# Design review: a nanobody against HicA

The target is the HicA protein from Micromonosporaceae.

Target sequence: MEIGEAMQLIAEEAERQGFLVRQTRSSMWHFRKGNDNWLVSPKDAGDVLEVLRVLISAGLDWSLHKEG

Starting nanobody, numbered sequentially along the chain: EVQLQASGGGLVQAGGSLRLSCAASGRTSSIGNSAWFRQAPGKEREFVTAITSRGGITSYTDSVKGRFTISRDNAKNTVYLEMNSLKPEDTAVYYCATTLSGDVPYLRFTTDYAYWGQGTQVTVSS

Co-folded model of the target and the binder:
């Protein structure tokens, strides 16, 4: 799965769960929830996993996407 | 056993710029997530900005977005805060803080940071 496709899945799920999400021209994403925000520009799969872990720690429920 | 040295503060006129540095020393191979907090006289310490250990995620409090930029140089174990378009409201002691290496999420709460610098004073005159 390409980085852009993975980030789009994460962004759509985060929006569904109440995060505000914007994508910029430079493959940069801005996530917001309450007083927290994250500016993200992932370069590889490790960065995408870090984004997911940060969002999960902020309350994102990713369990449905882990089921086979 | 990590020591943080914050530097680069000073007196500057409104609209001016400063660059703060936070150099880490000790017997560690790297520092983790890092942040800048600030405290004005008579006020509680507040979150300014943070950057993850990989440098791929940053966070900013709304009042500094577009004016402040956090960055890091992992080869030098140093975190930077570039402050532009400074306002009198930015006057404070600025503290850098870091987690242990390997932490993934970064947080805006002071209790999540293990190591703290002594602070550097930034004063913005009108």
């Amino acid at each position: 799965m390409e980085i852009g496709e993975a980030m789009q899945l994460i962004a759509e799920e985060a929006e569904r769960q109440g995060f505000l999400v914007r994508q910029t021209r430079s493959s940069m994403w801005h996530f917001r929830k309450g007083n927290d925000n994250w500016l993200v520009s992932p370069k590889d799969a490790g960065d995408v996993l870090e984004v997911l872990r940060v969002l999960i720690s902020a309350g994102l429920d990713w369990s449905l996407h882990k089921e086979g | 056993e990590v020591q943080l040295q914050a530097s680069g503060g000073g007196l500057v006129q409104a609209g001016g710029s400063l660059r703060l540095s936070c150099a880490a020393s000790g017997r560690t191979s790297s520092i983790g997530n890092s942040a800048w907090f600030r405290q004005a006289p008579g006020k509680e310490r507040e979150f300014v900005t943070a950057i993850t250990s990989r440098g791929g995620i940053t966070s900013y409090t709304d009042s500094v977005k577009g004016r402040f930029t956090i960055s890091r140089d992992n080869a030098k174990n140093t975190v930077y805060l570039e402050m532009n378009s400074l306002k009198p409201e930015d006057t404070a002691v600025y503290y850098c803080a870091t987690t242990l290496s390997g932490d993934v999420p970064y947080l805006r709460f002071t209790t999540d940071y293990a190591y703290w610098g002594q602070g550097t004073q930034v004063t913005v005159s009108s």

All structures and binding effects here are computed predictions that would need testing in the laboratory.

## Step 1: p.Thr52Val/p.Arg108Tyr

The template, meaning the best design so far, is initially the starting nanobody. Its CDR2 residue Thr52 hydrogen-bonds to and rests against target Glu50, while Arg108 in CDR3 forms a salt bridge with target Asp36. Carrying p.Thr52Val/p.Arg108Tyr, the nanobody is probably a far weaker binder than the template. No reliable pose emerges. Valine lacks the hydroxyl and tyrosine lacks the charge, so either loss could be responsible.

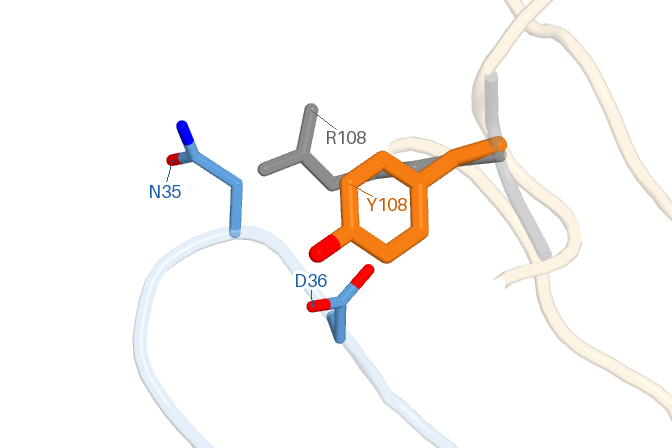
The change p.Arg108Tyr, laid onto the template's pose near target Asn35 and Asp36, with the old side chain gray, the new one orange and target residues blue. Throughout, dashed lines are the polar contacts of just the one model drawn; the text goes by what most predictions agree on, which may be fewer bonds.

## Step 2: p.Arg54His/p.Tyr106Ile

Binder Arg54 in CDR2 makes salt bridges with target Asp44 and Asp47 and lies against Gly46 and Glu50 on the target helix. Binder Tyr106 in CDR3 only grazes target Val54. Given these changes, the variant is expected to fall far short of the template in binding. Its placement is uncertain. Histidine is shorter than arginine and mostly neutral, which plausibly suits this acidic patch poorly, though the isoleucine may contribute.

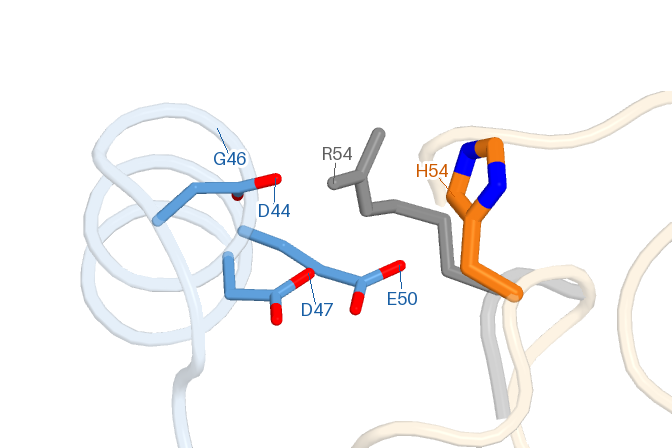
The change p.Arg54His, laid onto the template's pose beside target Asp44, Gly46, Asp47 and Glu50.

## Step 3: p.Arg54Asn/p.Tyr106Trp

Again the changes replace the binder's salt-bridging Arg54 and its lightly engaged Tyr106. The short version: likely much worse binding. The complex cannot be modelled with confidence. Asparagine can donate hydrogen bonds but has neither the reach nor the charge of arginine, and the larger ring at 106 evidently offers no rescue.

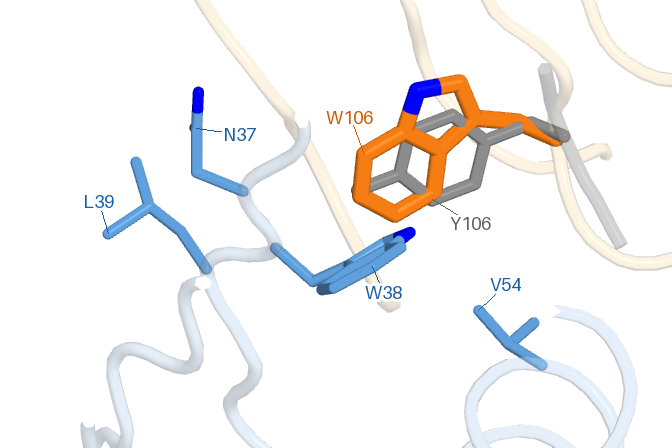
The change p.Tyr106Trp, laid onto the template's pose near target Asn37, Trp38, Leu39 and Val54.

## Step 4: p.Thr52Arg

A single change is made to the binder, replacing the threonine that hydrogen-bonds to target Glu50 with arginine. The predicted outcome for binding is a decline. With no dependable pose, the cause is unclear. A cation might seem a natural partner for glutamate, but this site also borders the target's hydrophobic Val54, where a long charged chain may be hard to accommodate.

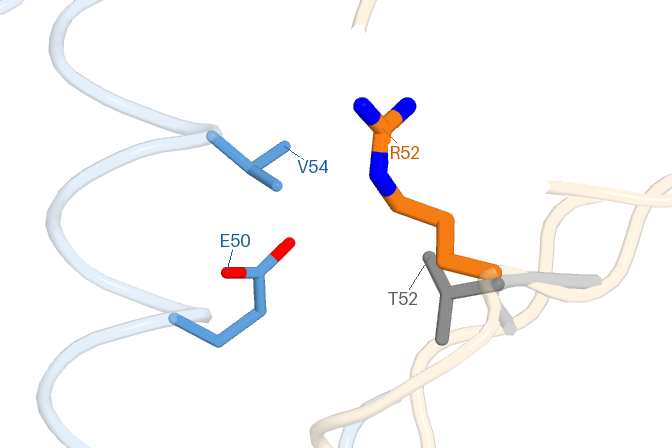
The change p.Thr52Arg, with target Glu50 and Val54.

## Step 5: p.Arg54Asp/p.Tyr106Ile

Aspartate replaces the binder arginine that pairs with target Asp44 and Asp47, and isoleucine replaces the tyrosine that brushes target Val54. Given this pair, the model would expect binding that is greatly diminished. No trustworthy pose results. A carboxylate facing acidic residues should turn attraction into repulsion, although the change at 106 is again not tested separately.

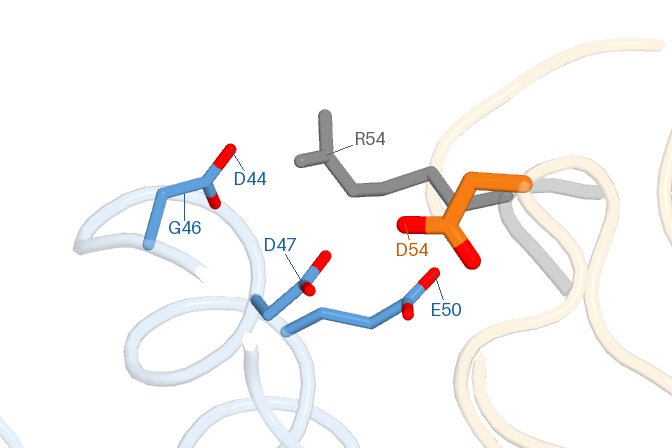
The change p.Arg54Asp, laid onto the template's pose among target Asp44, Gly46, Asp47 and Glu50.

## Step 6: p.Ser59Gly/p.Val104Ala

Binder Ser59 in CDR2 hydrogen-bonds to the backbone of Asn37 in a target strand, and binder Val104 in CDR3 leans on the helix residue Arg53. The likely effect of shrinking both is that binding gets neither appreciably stronger nor weaker. Gly59 only skims target Asn37 and Trp38, and Ala104 has no persistent contact. A new backbone hydrogen bond from binder Asp62 to target Asn35 may offset these losses. The template is retained.

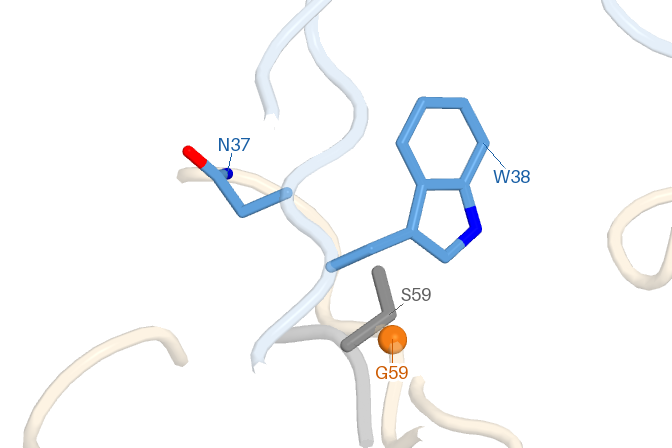
The change p.Ser59Gly, with target Asn37 and Trp38.

## Step 7: p.Asp103Ser/p.Tyr106Arg

Both changes fall in the binder's CDR3, where Asp103 has no lasting target contact and Tyr106 just reaches target Val54. Carrying them, the nanobody is probably a far stronger binder than the template, and it becomes the new template.

Ser103 lightly touches target Arg53, Arg106 grazes target Asp36 and Ser57, and binder Pro105 now also rests on Arg53. Such modest contacts hardly explain so large a gain. Removing an acid and adding a base may suit the largely acidic target surface, but neither change can be credited alone.

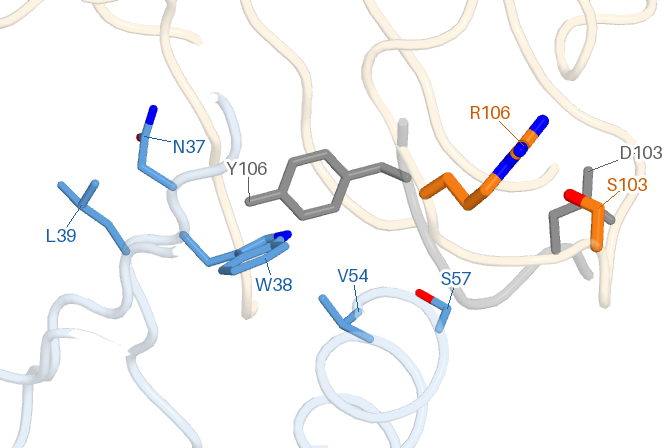
The changes p.Tyr106Arg and p.Asp103Ser, with target Asn37, Trp38, Leu39, Val54 and Ser57.

## Step 8: p.Arg54Gln/p.Thr58Ile

Binder Arg54 pairs with the target's aspartates, while Thr58 in CDR2 forms a backbone hydrogen bond with target Leu39. Given these changes, the variant is expected to fall well short of the template in binding, by a large margin.

Ile58 keeps the backbone bond, but Gln54 loses the salt bridges and merely brushes target Lys43. Binder Thr52 also loses its bond to target Glu50. Binder Tyr60 gains contacts with target His30 and Asn37, apparently too little to compensate. The missing charge at 54 is the likelier cause.

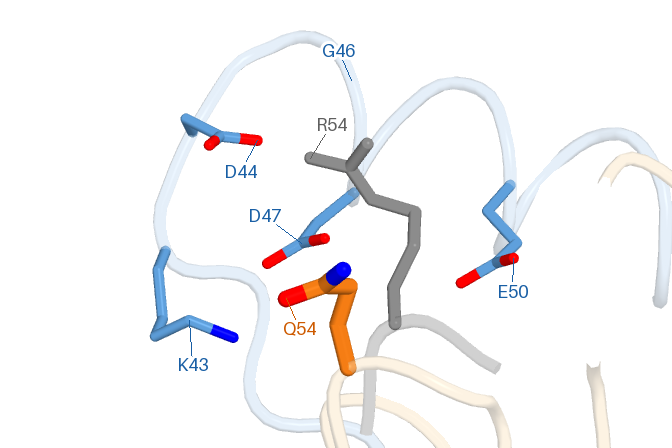
The change p.Arg54Gln, with target Lys43, Asp44, Gly46, Asp47 and Glu50.

## Step 9: p.Arg54Ile/p.Ser59Pro

These changes remove the binder arginine at the acidic patch and the serine bonded to target Asn37. In short, binding is likely much worse. The prediction settles on no credible pose. Isoleucine offers carboxylates no partner, and proline may distort the binder backbone where it runs along the target strand. Either could account for the result.

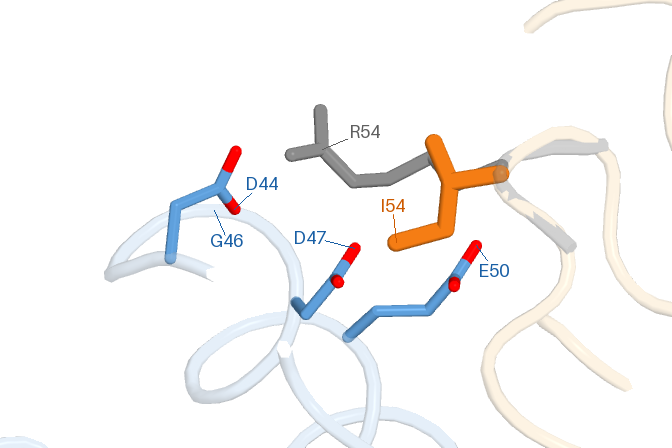
The change p.Arg54Ile, laid onto the template's pose beside target Asp44, Gly46, Asp47 and Glu50.

## Step 10: p.Thr58Val/p.Pro105Gly

The binder is changed at Thr58, backbone-bonded to target Leu39, and at Pro105, which sits against target Arg53 and Val54. The predicted outcome for binding is essentially no change, so the template stays.

Val58 preserves the backbone bond and adds packing against Leu39. Gly105 trades the proline's packing for a backbone hydrogen bond to target Ser57. Binder Val104 settles on target Arg53, and binder Arg106 forms a salt bridge with target Asp36. Gains and losses seem to balance.

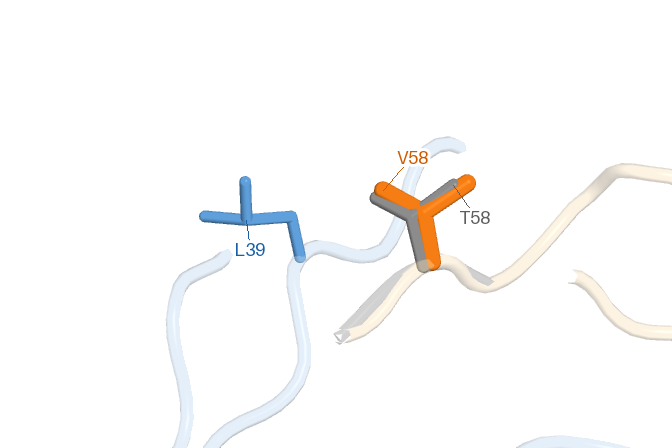
The change p.Thr58Val, with target Leu39.

## Step 11: p.Ser59Ala

This change removes only the hydroxyl through which binder Ser59 bonds to the backbone of target Asn37. Given p.Ser59Ala, the model would expect binding that is diminished.

Ala59 nestles against target Trp38, and binder Tyr60 and Asp62 gain backbone bonds to target Asn37 and Asn35, respectively. These contacts do not explain the decline. The hydroxyl may have some value, yet the variant with glycine in step 6 manages without it.

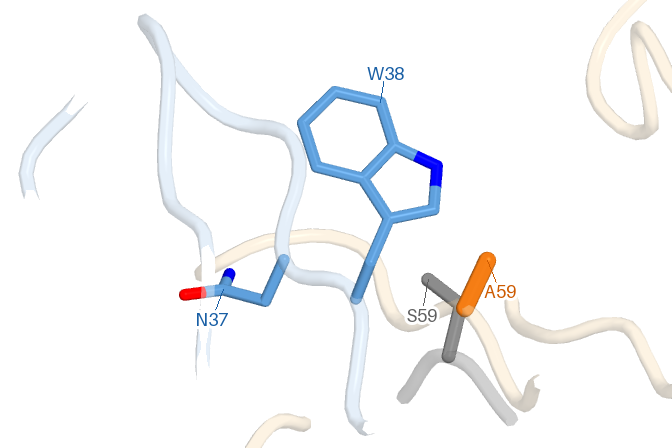
The change p.Ser59Ala, with target Asn37 and Trp38.

## Step 12: p.Gly56Val/p.Ile57Arg

In CDR2, binder Gly56 forms a backbone hydrogen bond with target Ser41. Ile57 fits between the target's strand and helix, against Trp38, Val40, Glu50, Val51 and Val54. The likely effect of replacing both is that binding gets far weaker. No convincing pose is found. Arginine would put a charge into a mostly hydrophobic groove, and valine may forbid a backbone shape that glycine allows.

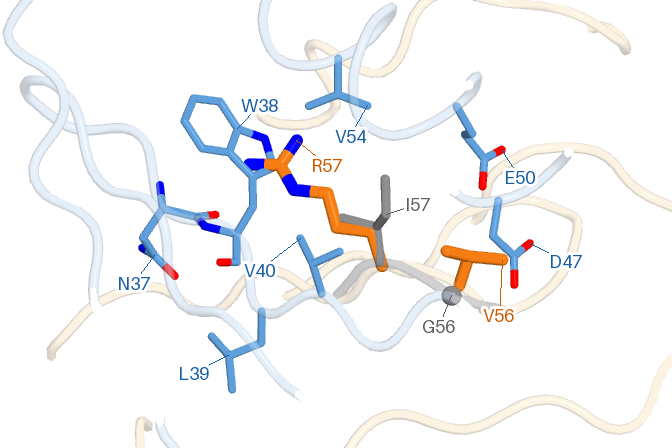
The changes p.Ile57Arg and p.Gly56Val, laid onto the template's pose near target Trp38, Val40, Asp47, Glu50 and Val54.

## Step 13: p.Ser59Arg/p.Pro105Arg

Arginines replace binder Ser59, bonded to target Asn37, and binder Pro105, lying on target Arg53 and Val54. Carrying both, the nanobody is probably a much weaker binder than the template. The docking is too uncertain to assign contacts. Arg59 may crowd the strand, and Arg105 may repel target Arg53. Added positive charge does not appear to help indiscriminately.

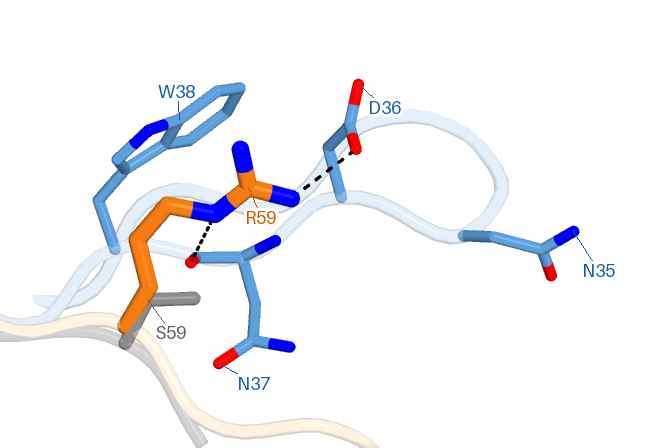
The change p.Ser59Arg, with target Asn35, Asp36, Asn37 and Trp38.

## Step 14: p.Ser59Ala/p.Pro105Tyr

The same binder positions change, Ser59 beside the target strand and Pro105 against the helix. Given this pair, the variant is expected to surpass the template in binding, and both changes are carried forward.

Tyr105 lies on target Arg53 and Val54, while Ala59 only brushes target Asn37 and Trp38. CDR2 also adjusts: binder Ser53 and Gly56 gain hydrogen bonds to target Glu50, and Gly56 releases target Ser41. Because p.Ser59Ala alone is unfavorable on the same template, the gain points to the tyrosine, whose ring may cover the arginine and valine better than proline does.

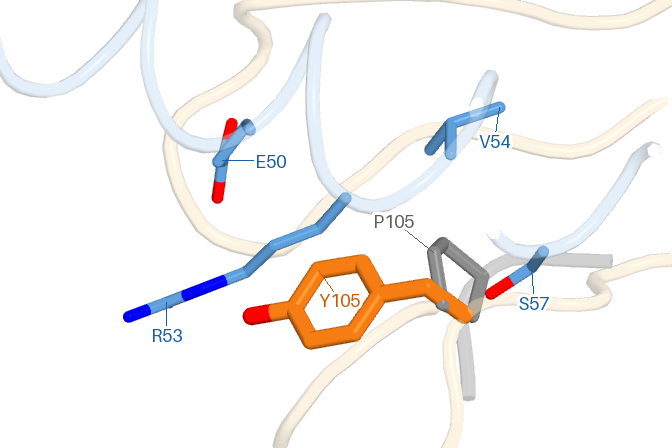
The change p.Pro105Tyr, with target Glu50, Arg53, Val54 and Ser57.

## Step 15: p.Thr52Trp

Tryptophan replaces binder Thr52, which hydrogen-bonds to and lies against target Glu50. The short version for p.Thr52Trp: likely better binding. This variant becomes the template.

Trp52 rests on target Val54. Binder residues 52, 53 and 54 give up hydrogen bonds to Glu50, but Arg54 now lies against target Asp47, and binder Gly55 bonds through its backbone to target Ser41 and Asp47. The threonine's hydrogen bond is therefore dispensable here. A broad ring may cover the hydrophobic helix face in a way that the earlier valine and arginine cannot, although those were tried on a different template.

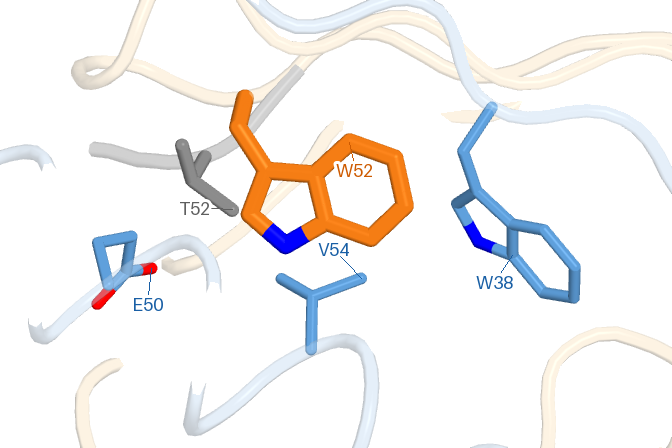
The change p.Thr52Trp, with target Trp38, Glu50 and Val54.

## Step 16: p.Gly102Pro/p.Ser103Asp

The binder's CDR3 is changed at Gly102, whose backbone hydrogen-bonds to target Arg53, and at Ser103, which lightly touches the same residue. The predicted outcome for binding is a steep decline.

Pro102 loses that bond and only skims target Glu50, and Asp103 has no stable contact. Further away, binder Arg54 loses its salt bridge to target Asp44, and binder Gly55 its bond to target Ser41, despite added packing by binder Trp52, Ile57 and Lys65. Proline may constrain the loop, while aspartate restores the charge removed in step 7. Their effects cannot be separated.

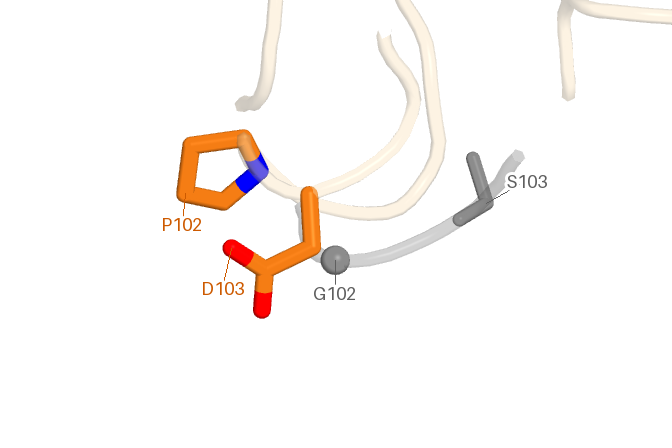
The changes p.Gly102Pro and p.Ser103Asp, with the old binder laid onto the new pose and no target residue near enough to draw.

## Step 17: p.Arg54Tyr

Binder Arg54, salt-bridged to target Asp44 and Asp47 and lying along Gly46 and Glu50, is now replaced on its own. Given p.Arg54Tyr, the model would expect binding that is sharply diminished. No reliable pose remains. This isolates what the paired changes suggest: the site appears to need a long cation, for which tyrosine's bulk and hydroxyl are no substitute.

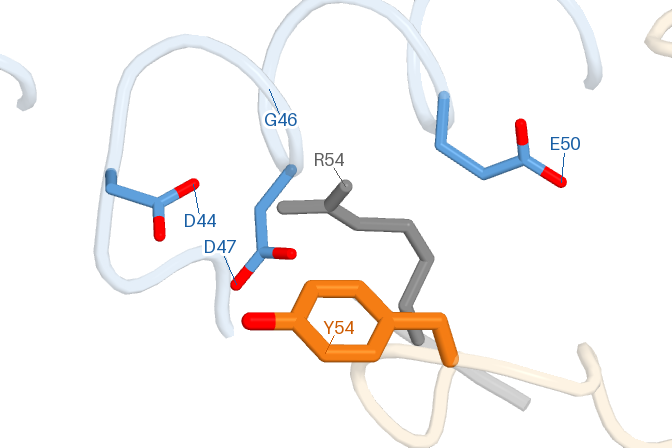
The change p.Arg54Tyr, laid onto the template's pose beside target Asp44, Gly46, Asp47 and Glu50.

## Step 18: p.Thr58Met/p.Gly102Arg

Both binder residues engage through their backbones, Thr58 with target Leu39 and Gly102 with target Arg53. The likely effect of these changes is that binding gets weaker.

Met58 keeps its backbone bond, as isoleucine and valine do. Arg102 loses the bond to Arg53 and barely reaches target Glu50. Binder Arg54 and Tyr60 lose some packing, while Ile57 and Lys65 gain some. Position 102 is the likelier culprit, since both of its replacements break the same bond, but neither is tested alone.

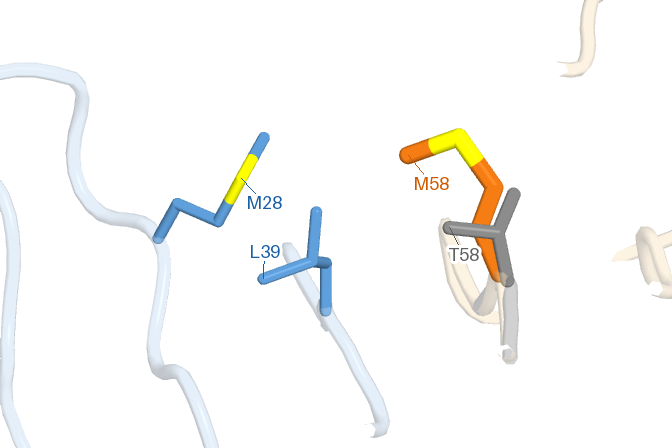
The change p.Thr58Met, with target Met28 and Leu39.

## The final design

The best design is the template from step 15, carrying p.Thr52Trp/p.Ser59Ala/p.Asp103Ser/p.Pro105Tyr/p.Tyr106Arg. It is predicted to bind far better than the starting nanobody, with a confidently modelled interface.

Final sequence: EVQLQASGGGLVQAGGSLRLSCAASGRTSSIGNSAWFRQAPGKEREFVTAIWSRGGITAYTDSVKGRFTISRDNAKNTVYLEMNSLKPEDTAVYYCATTLSGSVYRLRFTTDYAYWGQGTQVTVSS

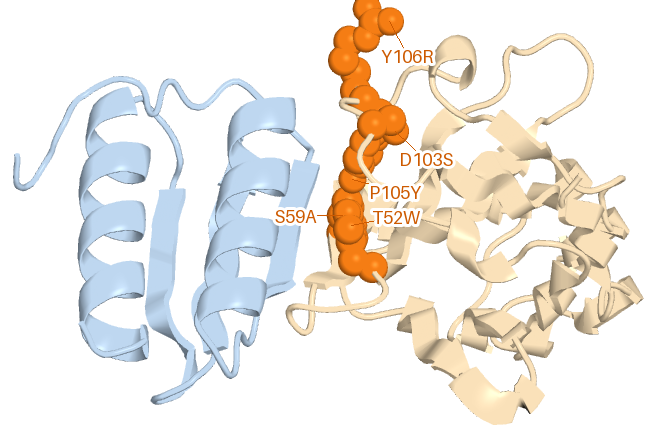
The final complex, with the target pale blue, the binder pale orange and side chains that differ from the start shown as orange spheres.

## What this target wants from a binder

The predictions favor a CDR2 that spans the target's strand and helix. Binder Arg54 is the clearest requirement, supplying a long positive side chain to target Asp44 and Asp47. Beside it, binder Trp52 covers target Val54, and binder Ile57 provides hydrophobic packing against target Val40 and Val51.

Backbone pairing carries much of the remainder: binder Gly55 and Gly56 with target Ser41, Thr58 with Leu39, Tyr60 with Asn37 and Asp62 with Asn35. Position 58 keeps its bond with varied side chains, whereas 59, next to target Trp38, seems best kept small. Salt bridges link binder Asp62 to target Arg32 and binder Arg108 to target Asp36, and binder Leu107 rests on target Asp36 and Trp38.

In CDR3, the predictions favor glycine at 102, bonded to target Arg53, tyrosine at 105, and serine at 103 together with arginine at 106. The last three are not among the final model's principal contacts, so their benefit may be indirect.

Above all, the predictions argue against replacing binder Arg54, and also against arginine at 52. With less certainty, since the changes come in pairs, they disfavor arginine at 57, 59, 102 or 105, proline at 59 or 102, valine at 56 and a return to aspartate at 103.